# Side-chain replacements in a minibinder against a Clostridium PTS sugar transporter subunit IIA

Target, PTS sugar transporter subunit IIA: MINEISDLFKKDLIYVKDVKDSNQLFEVIGHELIKKGLVKDNFVSAIIEREKNYPTGIDLSVVEGQKYNVAIPHTEREYCNSKCIVFVKIKNEINFKNMIAQDEELNVKYVFIIINNENEVQTNILSNIMDFITKKSNMDKLEQIDNEKELYEFITGKKESK

Starting binder, 82 residues: EEAFVLEPFEEAIEIFEKLKGKLSPKNRKIGERILKRMRELIKELREAAEEGGDDEEPQNIEILLEDDLIFLVLQFALLVKQ

Computed backbone of the complex, before any changes:
Amino acid sequence: MINEISDLFKKDLIYVKDVKDSNQLFEVIGHELIKKGLVKDNFVSAIIEREKNYPTGIDLSVVEGQKYNVAIPHTEREYCNSKCIVFVKIKNEINFKNMIAQDEELNVKYVFIIINNENEVQTNILSNIMDFITKKSNMDKLEQIDNEKELYEFITGKKESK
Amino acid sequence: EEAFVLEPFEEAIEIFEKLKGKLSPKNRKIGERILKRMRELIKELREAAEEGGDDEEPQNIEILLEDDLIFLVLQFALLVKQ
Repeated sequence: MINEISDLFKKDLIYVKDVKDSNQLFEVIGHELIKKGLVKDNFVSAIIEREKNYPTGIDLSVVEGQKYNVAIPHTEREYCNSKCIVFVKIKNEINFKNMIAQDEELNVKYVFIIINNENEVQTNILSNIMDFITKKSNMDKLEQIDNEKELYEFITGKKESK
Repeated sequence: EEAFVLEPFEEAIEIFEKLKGKLSPKNRKIGERILKRMRELIKELREAAEEGGDDEEPQNIEILLEDDLIFLVLQFALLVKQ
């Protein structure tokens, strides 16, 4: 459960996807975000370019027992119409470059796309994501869940009553 | 001021340089790469701020460089906890 920022995760912004690479991921997810009015028409090209120049892959092998890596793609506020986080579980891992070393590729299983139209530094969002992904029990649970509703409920601690 | 914006990250580097010796050899290598990347981003942030004219506002690139620096700080802190 991702405490302080759980309200930034929306049930229709939790995805399980099988894509071939990060560009396809950004195209598929970005077009959904455009349709929902959450980002501007040029968001997809912007986030692809930003990831190329400032990679967001995080190597979690430094944490004992961690099996999977994460990416936290984000772009400039001018391309965003909202403040929310998109969570994606990738069925078959895809490559992202390592944030600390652009010459290293990481196989990434989970992607947090940060959408923020506010003109402020995002320390709270970043620290809460980091805390969540560095707990082995959270990552073990994410591995077990393969449907979007259960992922949403685990991440946010909320139940959907429909 | 630009010095105010950069000061916390420069202080973090000084602290991390002192803590680097307590890391395992493997984690020390990772920590050195984090510090190298932090210095690269600080240089870019300083250059972006200096290129701004009198009428130019702080840009989205500066905000995103600060976000990336925060995440690098968090990754170094993770190494120290191991």

The target site combined a hydrophobic surface (V62, I72, M99, L126, M130) with a polar patch (R50, H74, E76, R77). Binder helix 3 ran across both, while helix 2 met target Y54, I100, D103 and E104. All structures and binding outcomes here were computed, not measured.

## 1. I to Y at position 34

Binder I34, in helix 2, rested against target I100. Introducing tyrosine was predicted to lower binding.

The ring still touched I100, but binder R33 shifted toward that residue and lost its salt bridge to target D103. The extra bulk may have disturbed this edge of the interface.

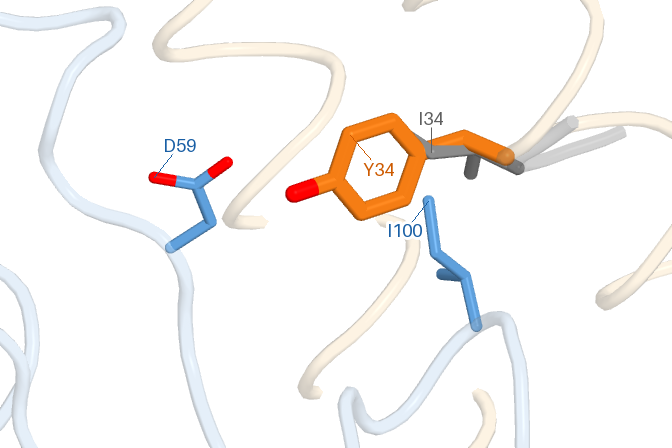
I to Y at position 34 beside target D59 and I100, with the old side chain gray, the new one orange and target residues blue. In every panel, a dashed line is a polar contact in that particular model; a bond that most other predictions lack is treated as absent in the text.

## 2. I to F at position 61

Binder I61, in helix 3, touched target Y54. The phenylalanine mutant had about the parent's predicted affinity and was not kept.

F61 met the same tyrosine, while binder I63 lost target N119. A ring apparently added little to the existing contact.

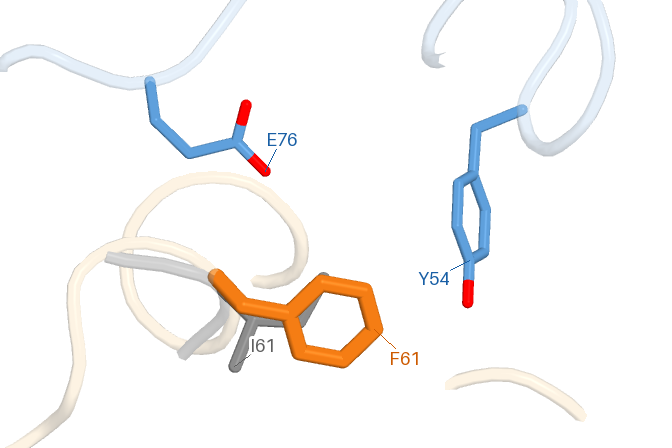
I to F at position 61, with target Y54 and E76.

## 3. L to F at position 41

Binder L41 reached target Y54 from helix 2. All told, the phenylalanine mutant was modelled to bind much as before, and the parent stayed.

F41 retained Y54, and binder R33 lost its bridge to target D103. The larger side chain found no new partner, which may explain the tie.

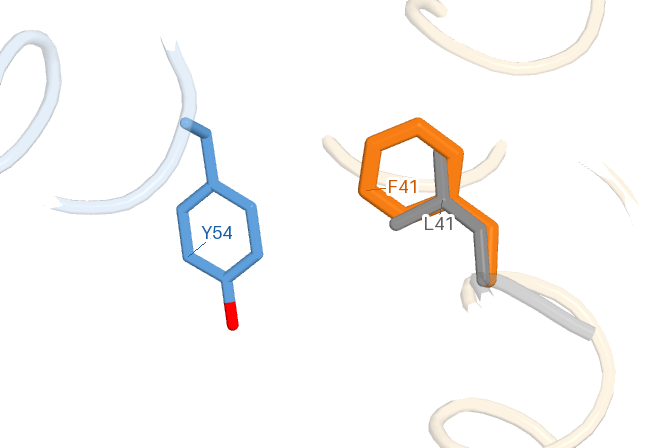
L to F at position 41, with target Y54.

## 4. R to F at position 37

Binder R37, in helix 2, lay against target I100. Introducing phenylalanine lowered predicted binding sharply.

F37 still touched I100, but binder L41 lost target Y54 and binder R33 lost its bridge to target D103. A rigid ring replacing a flexible, charged chain may have unsettled helix 2.

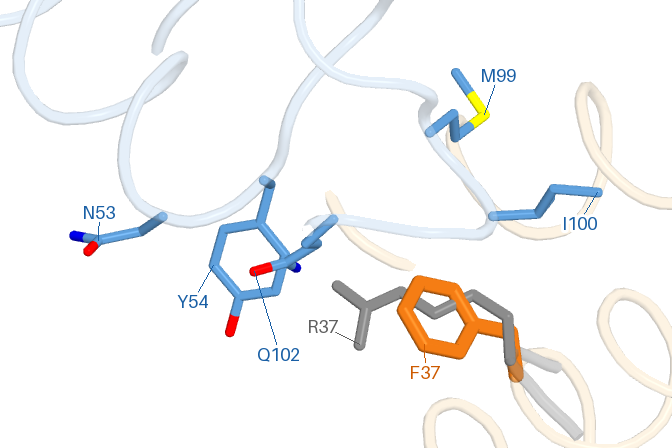
R to F at position 37, with target Y54, M99 and I100.

## 5. E to M at position 44 and I to T at position 70

Binder E44, in helix 2, hydrogen bonded to target Y54, and I70, in helix 3, contacted target V121, T123 and L126. The double mutant showed a loss of predicted affinity.

M44 touched Y54 without the hydrogen bond, and T70 kept only L126. Either the missing bond or the thinner hydrophobic contact could have been responsible.

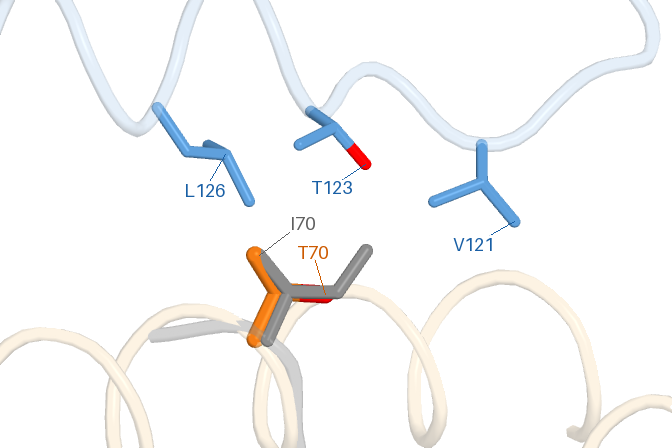
I to T at position 70, with target V121, T123 and L126.

## 6. L to G at position 65 and D to S at position 67

In helix 3, binder L65 touched target Y54, while D67 hydrogen bonded to target Q122 and met L126. Overall, this mutant was expected to bind about equally well, and it was not adopted.

G65 had no stable partner, and S67 only grazed target H74, V121 and L126. The contacts did not explain why these losses cost so little.

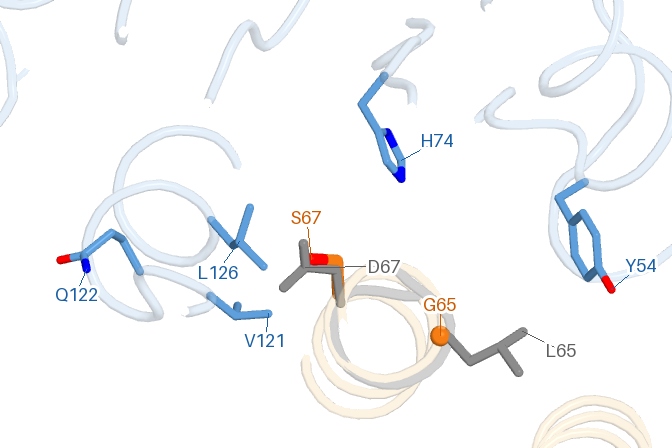
L to G at position 65 and D to S at position 67, with target Y54, H74, Q122 and L126.

## 7. N to W at position 60

Binder N60, in helix 3, touched target E76 and hydrogen bonded to R77 and E78. Introducing tryptophan left predicted binding essentially intact, and the parent stayed.

W60 lay against target E76 and R77 without either hydrogen bond. Its broad surface may have compensated.

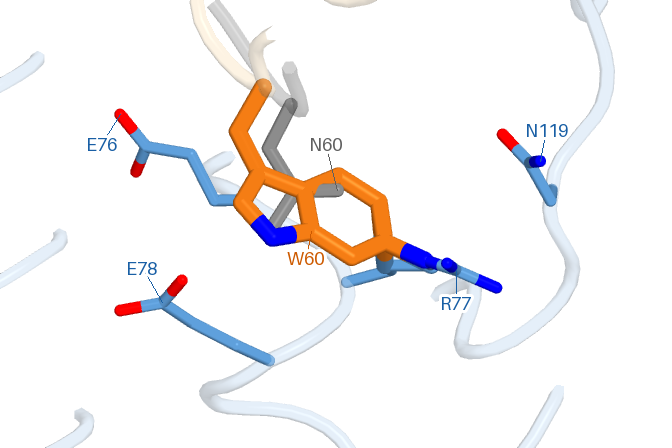
N to W at position 60, with target E76, R77 and E78.

## 8. L to T at position 64

Binder L64, in helix 3, sat among target R50, T75 and E76. The threonine mutant gained predicted affinity and became the parent.

T64 hydrogen bonded to target R50 and E76, with a further backbone hydrogen bond to R50. A small hydroxyl side chain probably suited these charged neighbours better than leucine, which could cover them but offer no polar partner.

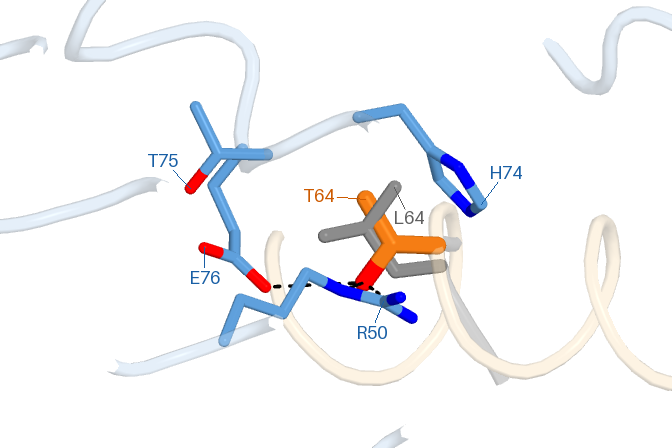
L to T at position 64, with target R50, H74, T75 and E76.

## 9. D to N at position 67 and L to F at position 74

Binder D67 hydrogen bonded to target Q122, and L74, further along helix 3, touched target L126, S127 and M130. Taken together, the replacements made little difference to computed binding and were dropped.

N67 kept only L126, while F74 retained leucine's partners. Binder F71 traded target I58 for I114, and binder I70 lost target V121 and T123. The packing seemed rearranged without being improved.

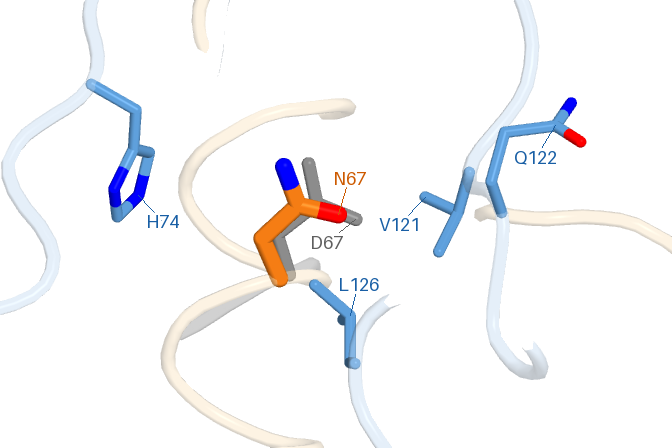
D to N at position 67, with target H74, V121, Q122 and L126.

## 10. I to Y at position 30 and R to Y at position 37

In helix 2, binder I30 only brushed target I100, while R37 rested on it. Introducing both tyrosines was predicted to weaken binding.

Both rings touched I100, with Y30 also reaching target V62 and Y37 target M99, but binder L78 lost V62. The result fitted a penalty for rings at position 37, though Y30 competing with L78 could also have contributed.

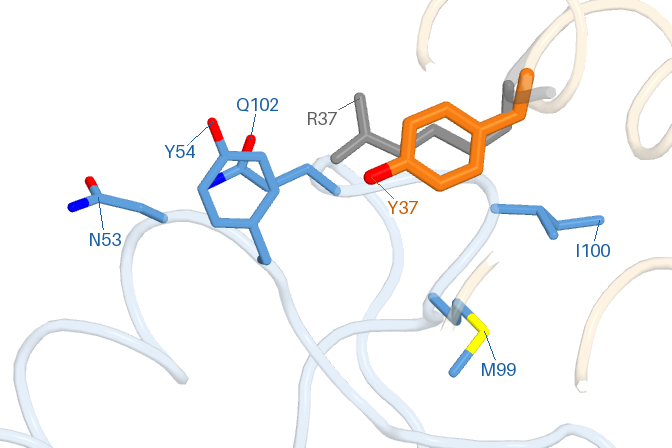
R to Y at position 37, with target Y54, M99 and I100.

## 11. R to D at position 33 and Q to V at position 75

Binder R33, in helix 2, formed salt bridges with target D103 and E104, and Q75, in helix 3, touched target M130. This mutant lost predicted affinity.

D33 merely skimmed target I100, V75 kept M130, and binder L78 lost target V62. Aspartate may have been repelled by the acidic pair, or valine may have suited the helix poorly. Neither was tested alone.

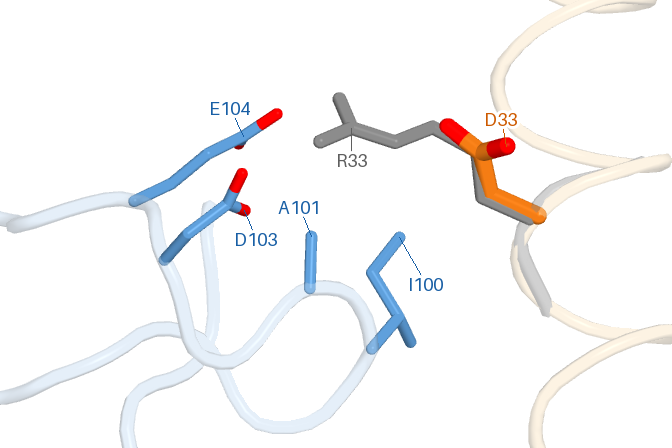
R to D at position 33, with target I100, D103 and E104.

## 12. D to N at position 67

Binder D67, the partner of target Q122 and L126, was now replaced alone. All told, the asparagine mutant was predicted to bind like the parent, which was retained.

N67 again kept only L126. Together with mutants 6 and 9, this suggested that the Q122 hydrogen bonds contributed little, perhaps because water could substitute for them.

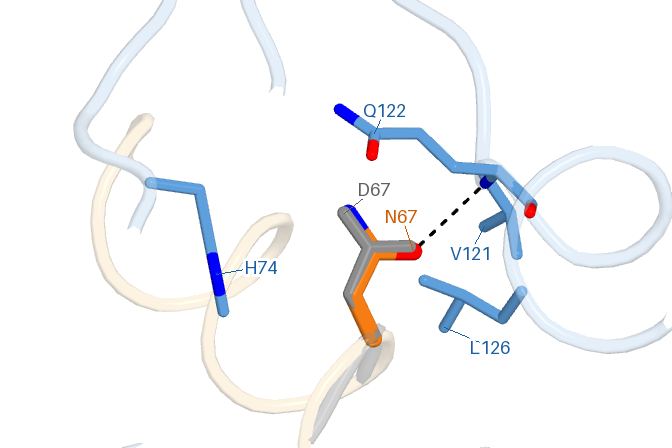
D to N at position 67, with target H74, V121, Q122 and L126.

## 13. L to Y at position 72

Binder L72, in helix 3, leaned on target M99. Introducing tyrosine reduced modelled binding.

Y72 added a hydrogen bond to the M99 backbone and reached target I100, but binder L41 lost target Y54 and binder Q75 lost target M130. The longer side chain may have gained locally while wedging other parts apart.

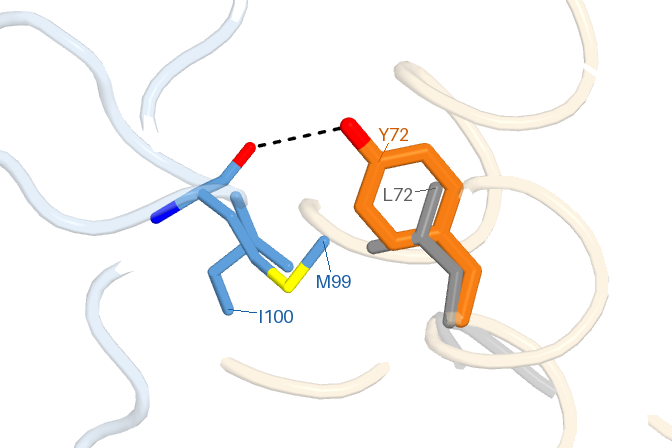
L to Y at position 72, with target M99 and I100.

## 14. R to N at position 33 and F to I at position 71

Binder R33 paired with target D103 and E104, while F71, in helix 3, nestled among target I58, I72, M99, L126 and M130. The mutant showed a predicted affinity gain and became the parent.

N33 gave up the salt bridges and touched target I100, and I71 kept target I72, M99 and L126. Binder I63 gained target V121 and binder D68 gained target M99, while binder R37 and Q75 lost target I100 and M130, respectively. Smaller side chains may have let the helices settle better, but neither replacement could be credited alone.

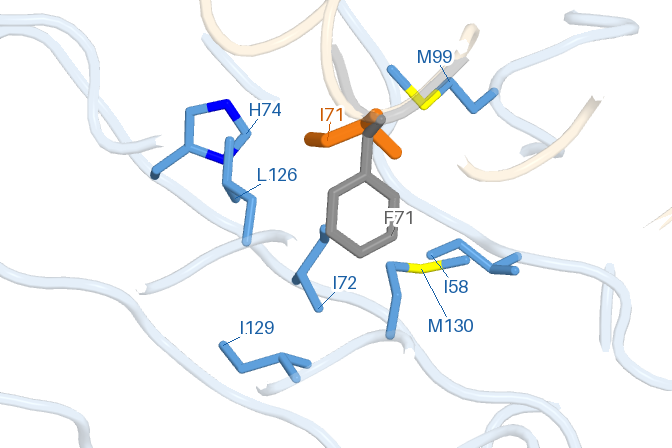
F to I at position 71, with target I58, I72, M99, L126 and M130.

## 15. E to P at position 57

Binder E57, early in helix 3, had no lasting contact with the target. On balance, the proline mutant was computed to bind about the same and was not kept.

P57 found no partner either. Proline is often tolerated near the start of a helix, which probably applied here.

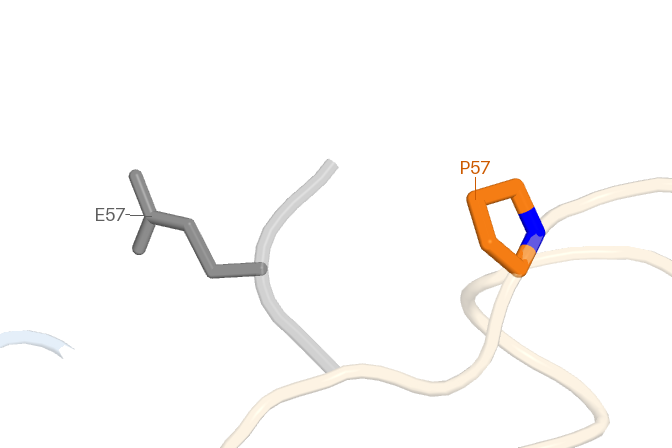
E to P at position 57, with the old binder overlaid on the new pose and no target residue near enough to draw.

## The final design and what the predictions favored

The best design was mutant 14: EEAFVLEPFEEAIEIFEKLKGKLSPKNRKIGENILKRMRELIKELREAAEEGGDDEEPQNIEITLEDDLIILVLQFALLVKQ

It carried R to N at position 33, L to T at position 64 and F to I at position 71. Its interface was confidently modelled, and its predicted binding was far better than the starting binder's.

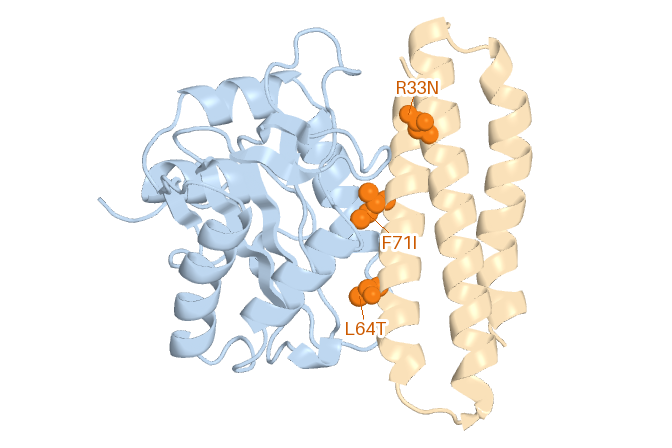
The final complex, with the target pale blue, the binder pale orange and the side chains changed from the start as orange spheres.

The predictions favored a helix 3 that matched each half of the site. On the polar side, a small hydrogen-bonding residue at binder position 64 engaged target R50 and E76, beside an acidic D68 that met target R50 and H74. On the hydrophobic side, aliphatic binder residues at 70, 71, 72, 74, 78 and 79 covered the surface around target V62, M99, L126 and M130, although 68, 78 and 79 were never varied. On helix 2, binder I34 met target I100, while L41 and E44 held target Y54. Binder N33 and I71 were supported only as a pair.

The predictions disfavored the aromatic replacements tried at binder positions 34, 37 and 72, along with the pairs M44 with T70 and D33 with V75. Positions 41, 57, 60, 61, 65, 67 and 74 tolerated their replacements without benefit. Matching local chemistry with modest side chains fared better than adding bulk.